Student: The target is an acetyltransferase from Intestinibaculum porci, possibly just one domain of it.
Target sequence: MSVRRVFQDPAGFAGVGDVRIETMVRHYDITLDQEFDDQDGLETRYILLLDDTLPVATCRLHLENEAKIERVSVLPAYQHQGLGSKLLQEAEAWLKELGYYHIVITSRDEAVGFYEKNGYKRMDKAPLDAGLFVCIYVEKELGE
Starting binder sequence: MLSKKELRELLKALSEIYLEILDYSKKEASETDDEDEKEFYIEVGIAAFVIYYEGAKAIRRALR

This is the structural model for those sequences.
Amino acid sequence: MSVRRVFQDPAGFAGVGDVRIETMVRHYDITLDQEFDDQDGLETRYILLLDDTLPVATCRLHLENEAKIERVSVLPAYQHQGLGSKLLQEAEAWLKELGYYHIVITSRDEAVGFYEKNGYKRMDKAPLDAGLFVCIYVEKELGE
Amino acid sequence: MLSKKELRELLKALSEIYLEILDYSKKEASETDDEDEKEFYIEVGIAAFVIYYEGAKAIRRALR
């Protein structure tokens, strides 16, 4: 399993696309324009996990006013093998290198337990209605 | 000048074309033993995604 930090990287960005197309577009039968938004692009940072040359898992890093990890996606055949935790570890390491020590995630309700196992805590903040899902805010402070 | 309806139709068509190119490039890459030919089809898929991304971005801006 290899790790790719995607930033200004067309091949990496296409690999991110491959994972999200499989896990969202094809799985929920939604359109590409419903899945990819204005936060996606060559200037956006992603972690991409590959099994040899096959993109298998990804997440998006958002660095405006606060650091966020978003769109955590793992191919169905690769789920329940710790790849979600590996995505978080790699994203957190990169964000720390970039000077961000406070991470916020908007989690689907059924995934909150996964983030709690990875050191995130629920925020005292009203849930986010994201249309397709209601999301819960969780946060983590990174150590030095 | 394209209408908003025509722009939405164009966005839908662009998405469909990309997904067909992606499926085609993956199929061709998987069926060849020639590493140069495999790389070519992988690169076609990458280029198609970047074209889709830039086209979709421009269409969304025009729809505002």
Everything said here about structure and binding is computed, not measured. The first step makes two swaps in the binder's helix 1, L11F and D23T. L11 packs against the target's D33, and D23 forms a salt bridge with the target's R26. Is binding to the target preserved in the L11F, D23T variant?

Tutor: No, it's predicted to be reduced, so the starting design stays the baseline. F11 still packs against D33, while T23 keeps only a hydrogen bond to R26. Losing the charge pair probably hurts, but two swaps made together can't be separated.

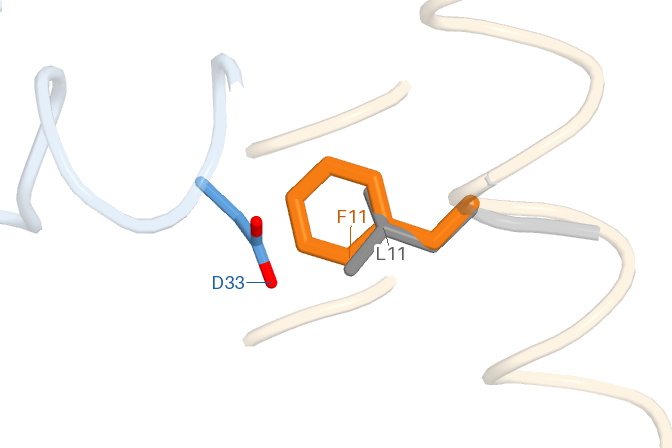
Close-up of L11F with the target's D33; the old side chain is gray, the new one orange and the target blue. Dashes in these pictures mark polar contacts in a single prediction; the text goes by what most predictions agree on, which may be fewer bonds.

Student: The next step pairs K26P in helix 1 with F49M in helix 2. K26 forms a salt bridge with the target's D18, and F49 packs against F13, A14, G17 and F36. Can you tell me whether K26P with F49M improves or worsens binding to the target?

Tutor: It worsens it, by a large margin in the predictions. The model no longer places the binder reliably, so there are no new contacts to read. Proline tends to break a helix, and this one also removes a positive charge facing D18. That is a likely contributor, though F49M may share the blame. The baseline is unchanged.

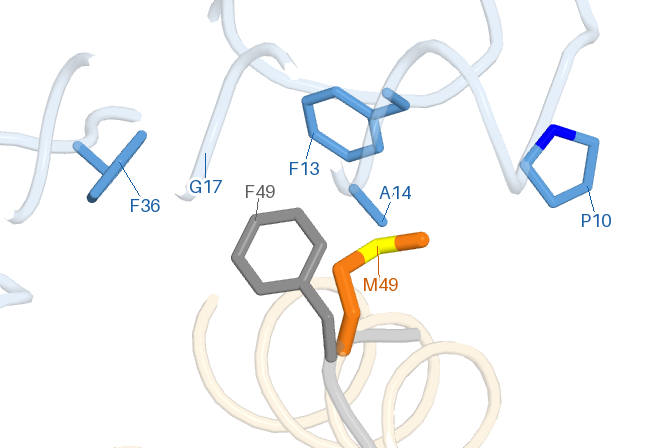
Close-up of F49M with the target's P10, F13, A14, G17 and F36.

Student: Now I46P and Y52S, both in helix 2. I46 sits against the target's P10, A11 and A14, and Y52 packs on L32. Does binding survive I46P and Y52S intact?

Tutor: No, it is predicted to weaken greatly, and again the binder has no dependable position on the target. Another proline inside a helix is the simplest suspect, but Y52S also strips away an aromatic ring, and this step can't tell them apart. The baseline stays.

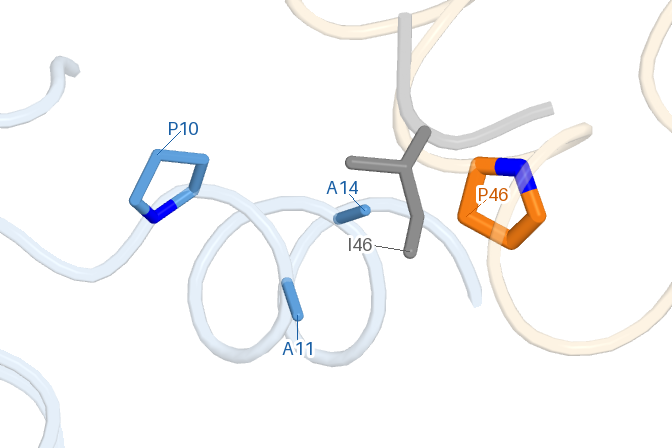
Close-up of I46P with the target's P10, A11 and A14.

Student: The next step changes two neighbors in helix 2, Y52D and Y53L. Y52 packs on the target's L32. Y53 packs on F13, D40 and G41, and its side chain hydrogen-bonds to the backbone of D40. Say what Y52D with Y53L does to the interaction with the target.

Tutor: It loosens the interaction severely, according to the model, and no trustworthy placement remains. D52 would put a small, charged group where a ring had covered greasy L32, which is probably a poor match. L53 could matter as well. Neither swap is kept.

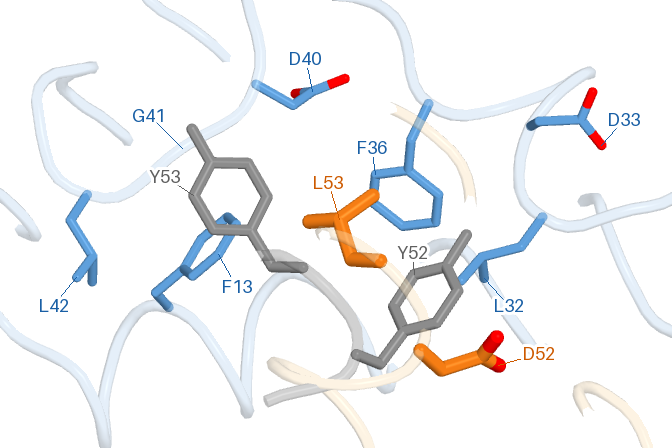
Close-up of Y53L and Y52D with the target's F13, L32, D33, F36, D40, G41 and L42.

Student: Here is a single swap, I46L in helix 2, at the residue that packs on the target's P10, A11 and A14. Rate I46L as positive, negative, or null for affinity.

Tutor: Negative, most likely, and the baseline holds. L46 touches only A11. Elsewhere, F49 loses its contact with F36 and R60 its contact with D33. Leucine is as greasy as isoleucine and the same size, so the difference is probably one of shape: the branch sits in a different place along the side chain.

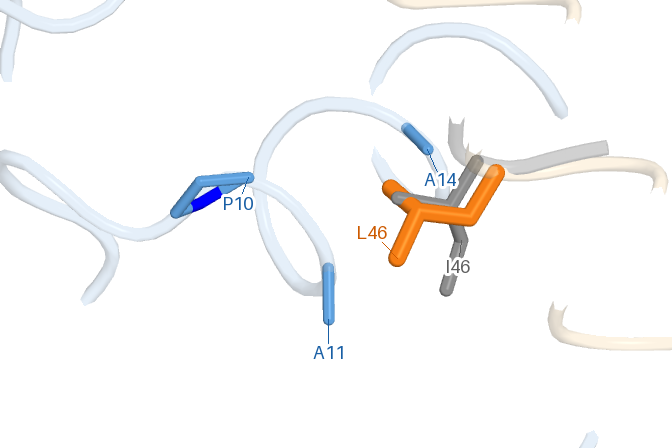
Close-up of I46L with the target's P10, A11 and A14.

Student: Next come Y52E and R60F, both in helix 2. Y52 packs on the target's L32. R60 packs on D33, and its side chain hydrogen-bonds to the backbone of F36. Is binding to the target preserved with Y52E and R60F?

Tutor: No, it's predicted to be reduced drastically, with no reliable binding position left. R60F gives up a positive charge in an area that holds the target's D33 and D38, and Y52E adds a negative one there. Both changes look unfavorable, but their shares are unknown. The baseline remains.

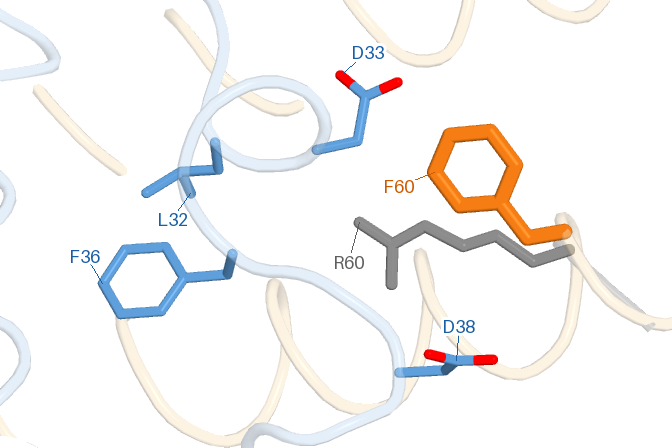
Close-up of R60F with the target's L32, D33, F36 and D38.

Student: The same two positions change again, this time as Y52T and R60A. The old contacts are as before: Y52 on the target's L32, R60 on D33 and the backbone of F36. Can you tell me whether Y52T with R60A improves or worsens binding to the target?

Tutor: It worsens it, and the predicted drop is again large, with the binder's placement lost. Both new side chains are much smaller than the old ones, so lost contact area is a reasonable inference, though not one that can be pinned on either swap. Nothing is carried forward.

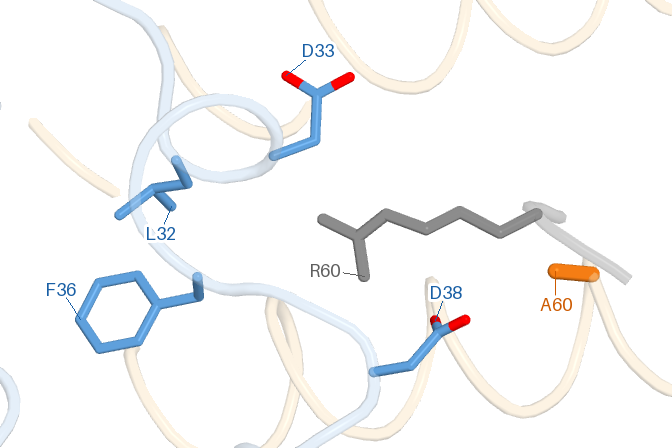
Close-up of R60A with the target's L32, D33, F36 and D38.

Student: This step joins F49L and Y52R in helix 2. F49 packs on the target's F13, A14, G17 and F36, and Y52 on L32. Does binding survive F49L and Y52R intact?

Tutor: No, it is expected to weaken a great deal, and the model finds no convincing pose. Both swaps remove an aromatic ring from a greasy part of the interface, which may be the common problem. R52 brings a positive charge near acidic D33, yet that doesn't rescue the pair. The baseline is still the starting design.

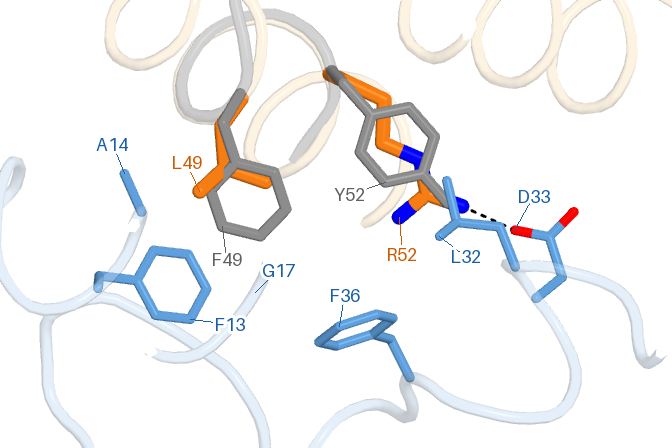
Close-up of F49L and Y52R with the target's F13, A14, G17, L32, D33 and F36.

Student: Back in helix 1, the swap is L22Y. L22 only grazes the target's D18, I21 and R26. Say what L22Y does to the interaction with the target.

Tutor: It tightens the interaction, by prediction, so L22Y joins the baseline. Y22 packs on D18, I21 and E22 and hydrogen-bonds to E22. Tyrosine likely suits this mixed spot because its ring can cover I21 while its hydroxyl meets a polar neighbor. The gain comes despite two lost contacts elsewhere, I46 with P10 and R60 with D33.

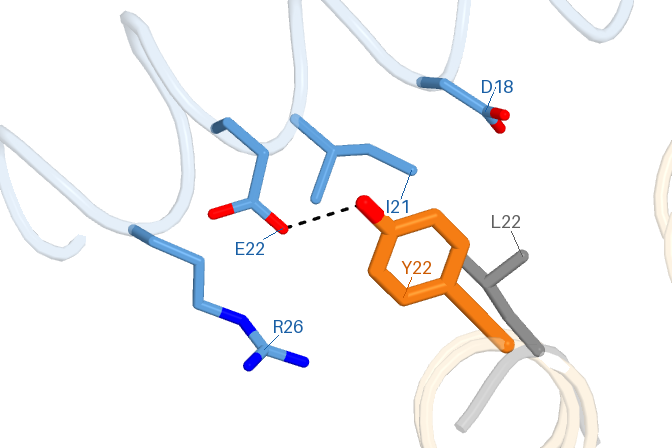
Close-up of L22Y with the target's D18, I21, E22 and R26.

Student: Next door is D23S, by itself. D23 holds the salt bridge with the target's R26. Rate D23S as positive, negative, or null for affinity.

Tutor: Negative, most likely, and strongly so; the baseline keeps D23. S23 still hydrogen-bonds to R26, but it carries no charge. The likely reading is that a neutral contact doesn't replace the attraction between opposite charges.

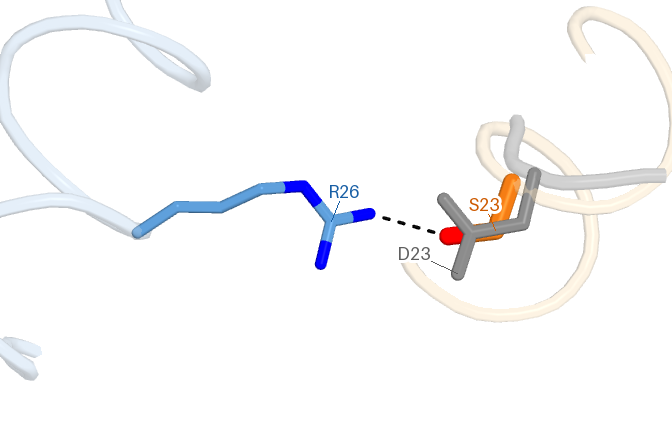
Close-up of D23S with the target's R26.

Student: Now L11S in helix 1 comes with V50I in helix 2. L11 packs on the target's D33, and V50 has only a marginal contact with P10. Is binding to the target preserved in the L11S, V50I variant?

Tutor: Preserved and improved, the model predicts, and both swaps enter the baseline. S11 hydrogen-bonds to D33, and I50 packs on P10. Y52 also gains a hydrogen bond to D33, and R60 a salt bridge with D38. A polar serine plausibly suits an acid better than leucine does, and isoleucine offers more greasy surface than valine, but the credit can't be divided.

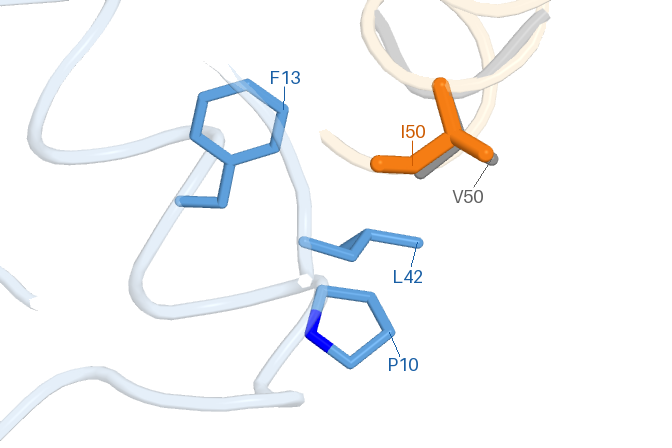
Close-up of V50I with the target's P10, F13 and L42.

Student: The next swap is I42Y, in helix 2, where I42 has no steady contact with the target. Can you tell me whether I42Y improves or worsens binding to the target?

Tutor: Neither; it looks neutral in the predictions, and the baseline stays put. Y42 only brushes the target's T53. A larger side chain probably gains little where there is so little to touch.

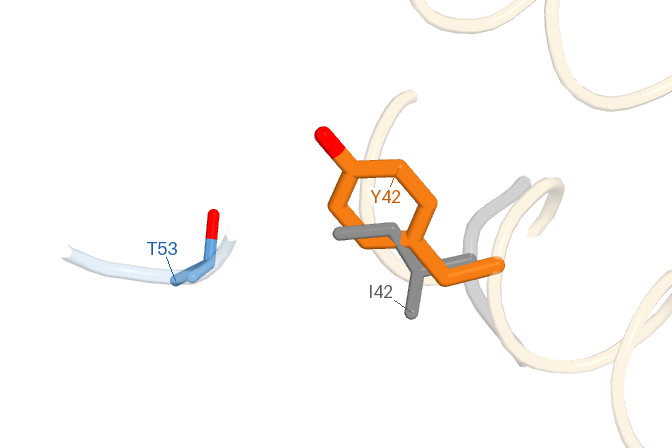
Close-up of I42Y with the target's T53.

Student: Position 23 returns with D23N. D23 still forms its salt bridge with the target's R26. Does binding survive D23N intact?

Tutor: No, it weakens sharply in the model, and D23 remains. N23 hydrogen-bonds to R26, much as S23 did. Asparagine is nearly the same size as aspartate but neutral, so this points more directly to the negative charge as what matters.

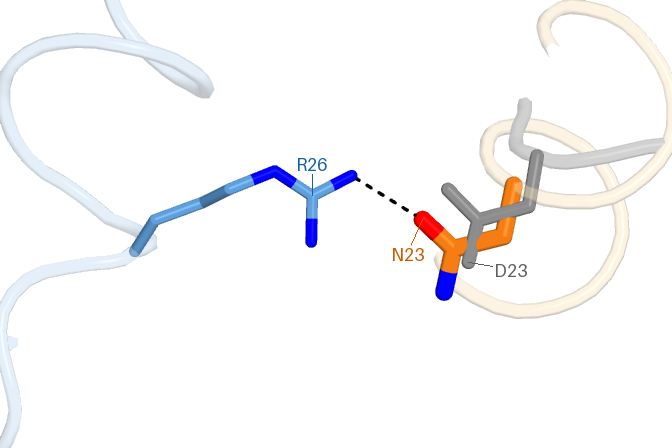
Close-up of D23N with the target's R26.

Student: Then E54Q in helix 2. E54 lies at the edge, just reaching the target's L42. Say what E54Q does to the interaction with the target.

Tutor: Nothing notable; the interaction is predicted to hold, and the baseline doesn't change. Q54 has the same slight contact with L42. The charge at 54 has no partner among the listed contacts, which probably explains why losing it costs so little.

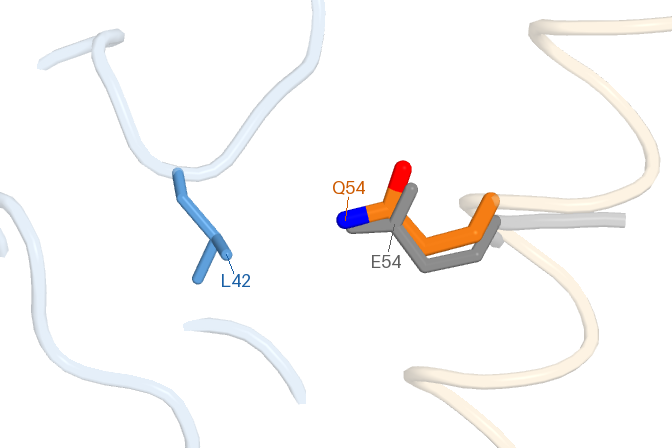
Close-up of E54Q with the target's L42.

Student: This step combines Y22K in helix 1 with I46F in helix 2. Y22 packs on the target's D18 and I21 and hydrogen-bonds to E22, while I46 packs on A11 and A14. Rate Y22K with I46F as positive, negative, or null for affinity.

Tutor: Negative, most likely, with a large predicted loss, so neither is kept. K22 still packs on D18 and I21 and gains a salt bridge with D18, but the hydrogen bond to E22 is gone. F46 touches the same two alanines. These contacts don't explain so big a drop, and the swaps can't be judged separately.

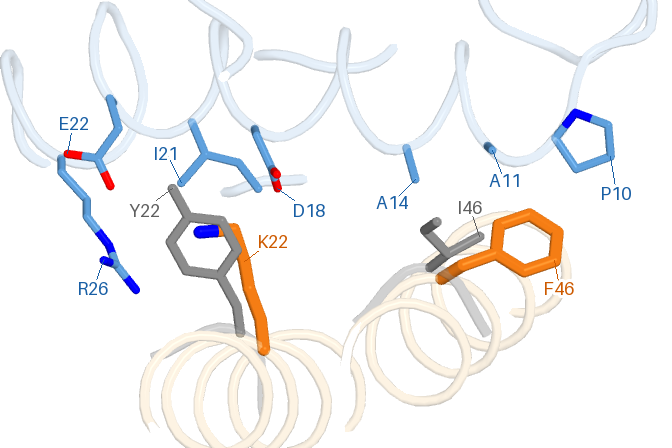
Close-up of Y22K and I46F with the target's P10, A11, A14, D18, I21, E22 and R26.

Student: Helix 1 now gets S11L and K26S. S11 hydrogen-bonds to the target's D33, and K26 has a light contact with D18. Is binding to the target preserved with S11L and K26S?

Tutor: No, it's predicted to be reduced, and the baseline keeps S11 and K26. L11 goes back to packing on D33, and S26 has no steady contact. I42 picks up packing on the target's T53, but Y52 loses its hydrogen bond to D33 and R60 its salt bridge with D38. Fewer polar and charged links to the target's acids may be the cause, with the two swaps' shares unresolved.

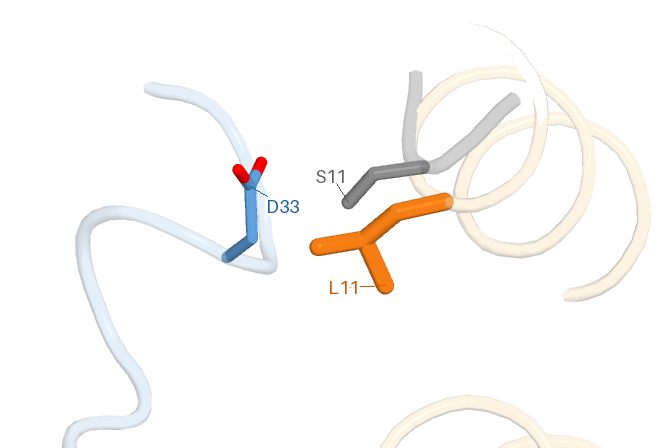
Close-up of S11L with the target's D33.

Student: Next is Y22R in helix 1 with E54N in helix 2. Y22 packs on the target's D18 and I21 and hydrogen-bonds to E22. E54 just reaches L42. Can you tell me whether Y22R with E54N improves or worsens binding to the target?

Tutor: It worsens it, the model suggests, so Y22 and E54 stay. R22 forms salt bridges with D18 and E22 and packs on I21, but it also sits close to the target's R26. Repulsion between those like charges may offset the gains. N54 has no steady contact, and its effect alone is unknown.

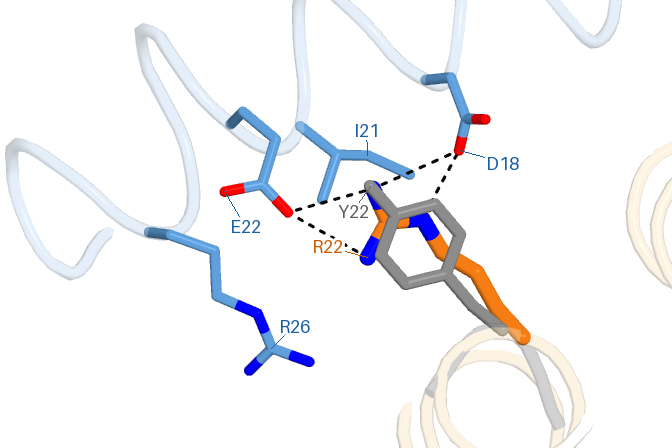
Close-up of Y22R with the target's D18, I21, E22 and R26.

Student: Y53T is a lone swap in helix 2, where Y53 packs on the target's F13 and G41. Does binding survive Y53T intact?

Tutor: Yes, and it improves, by prediction, so Y53T joins the baseline. T53 itself touches only F13, so its own contacts don't explain the gain. Elsewhere, S15 gains a hydrogen bond to D33, K26 packs on D18 and I46 packs on P10. Perhaps the smaller side chain lets the rest of the binder settle more closely.

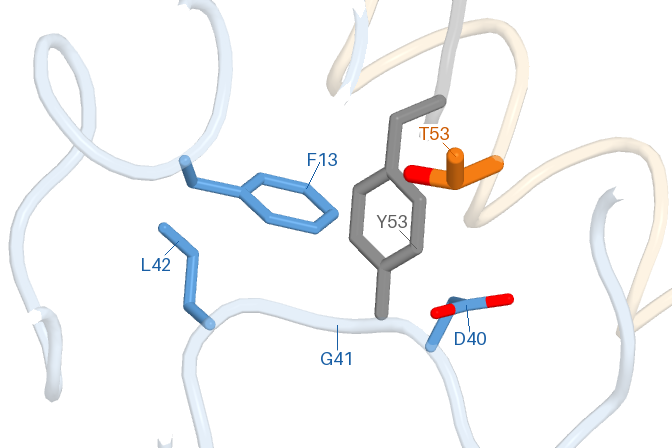
Close-up of Y53T with the target's F13, D40, G41 and L42.

Student: Now F49D and T53S, both in helix 2. F49 packs on the target's F13, A14, G17 and F36, and the binder's T53 packs on F13. Say what F49D with T53S does to the interaction with the target.

Tutor: It loosens the interaction, according to the predictions, and neither swap is adopted. D49 keeps F13 and A14 but loses G17 and F36, and S53 still touches F13. S15 loses both L32 and D33, and I50 loses F13. A charged aspartate is probably a poor fit among greasy residues, though T53S can't be cleared.

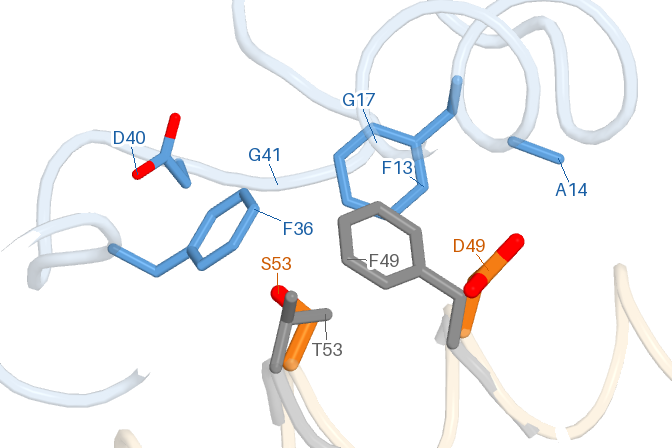
Close-up of F49D and T53S with the target's F13, A14, G17, F36, D40 and G41.

Student: Which design ends up best overall?

Tutor: The baseline after Y53T. It carries L22Y, L11S, V50I and Y53T, and its predicted binding is far better than the starting design's.
Final binder sequence: MLSKKELRELSKALSEIYLEIYDYSKKEASETDDEDEKEFYIEVGIAAFIIYTEGAKAIRRALR

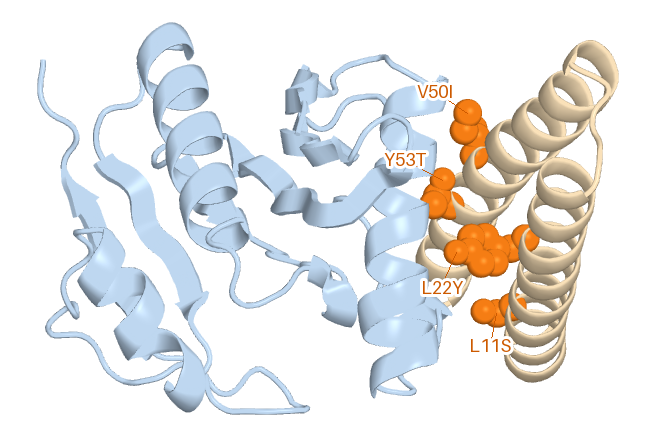
The whole final complex, with the target pale blue, the binder pale orange and the side chains that differ from the start shown as orange spheres.

Student: So what does this target want from a binder?

Tutor: The predictions favor a greasy core in helix 2, ringed by charges that answer the target's own. In the core, I46 covers P10, A11 and A14, F49 covers F13, A14, G17 and F36, and I50 reaches P10, F13 and L42. Position 46 favors isoleucine: even leucine alone is predicted to be worse. Every replacement of F49 does worse too, but always alongside another swap.

Y52 packs on L32 and F36 and hydrogen-bonds to D33. Serine, aspartate, glutamate, threonine and arginine there all coincide with large losses, again always in pairs, so keeping the tyrosine is the cautious choice. At 53, smaller is better: threonine beats tyrosine on its own.

In helix 1, position 23 needs a negative charge for the target's R26; serine and asparagine each fail badly alone despite their hydrogen bonds. Position 22 favors tyrosine, which combines a ring with a polar group. Lysine and arginine look worse there, though each was paired. Serine at 11 seems to suit D33, with the same caveat.

Most of the other charged partners are acids, so positive side chains fit: K26 for D18, K57 for E43, and R60 and R64 for D38. K57 and R64 are never varied, so their value is inferred from contacts alone.

What to avoid is proline within either helix, a charge in the greasy core, and neutral stand-ins for D23. Positions 42 and 54 matter little in the swaps tried alone, so effort is better spent elsewhere.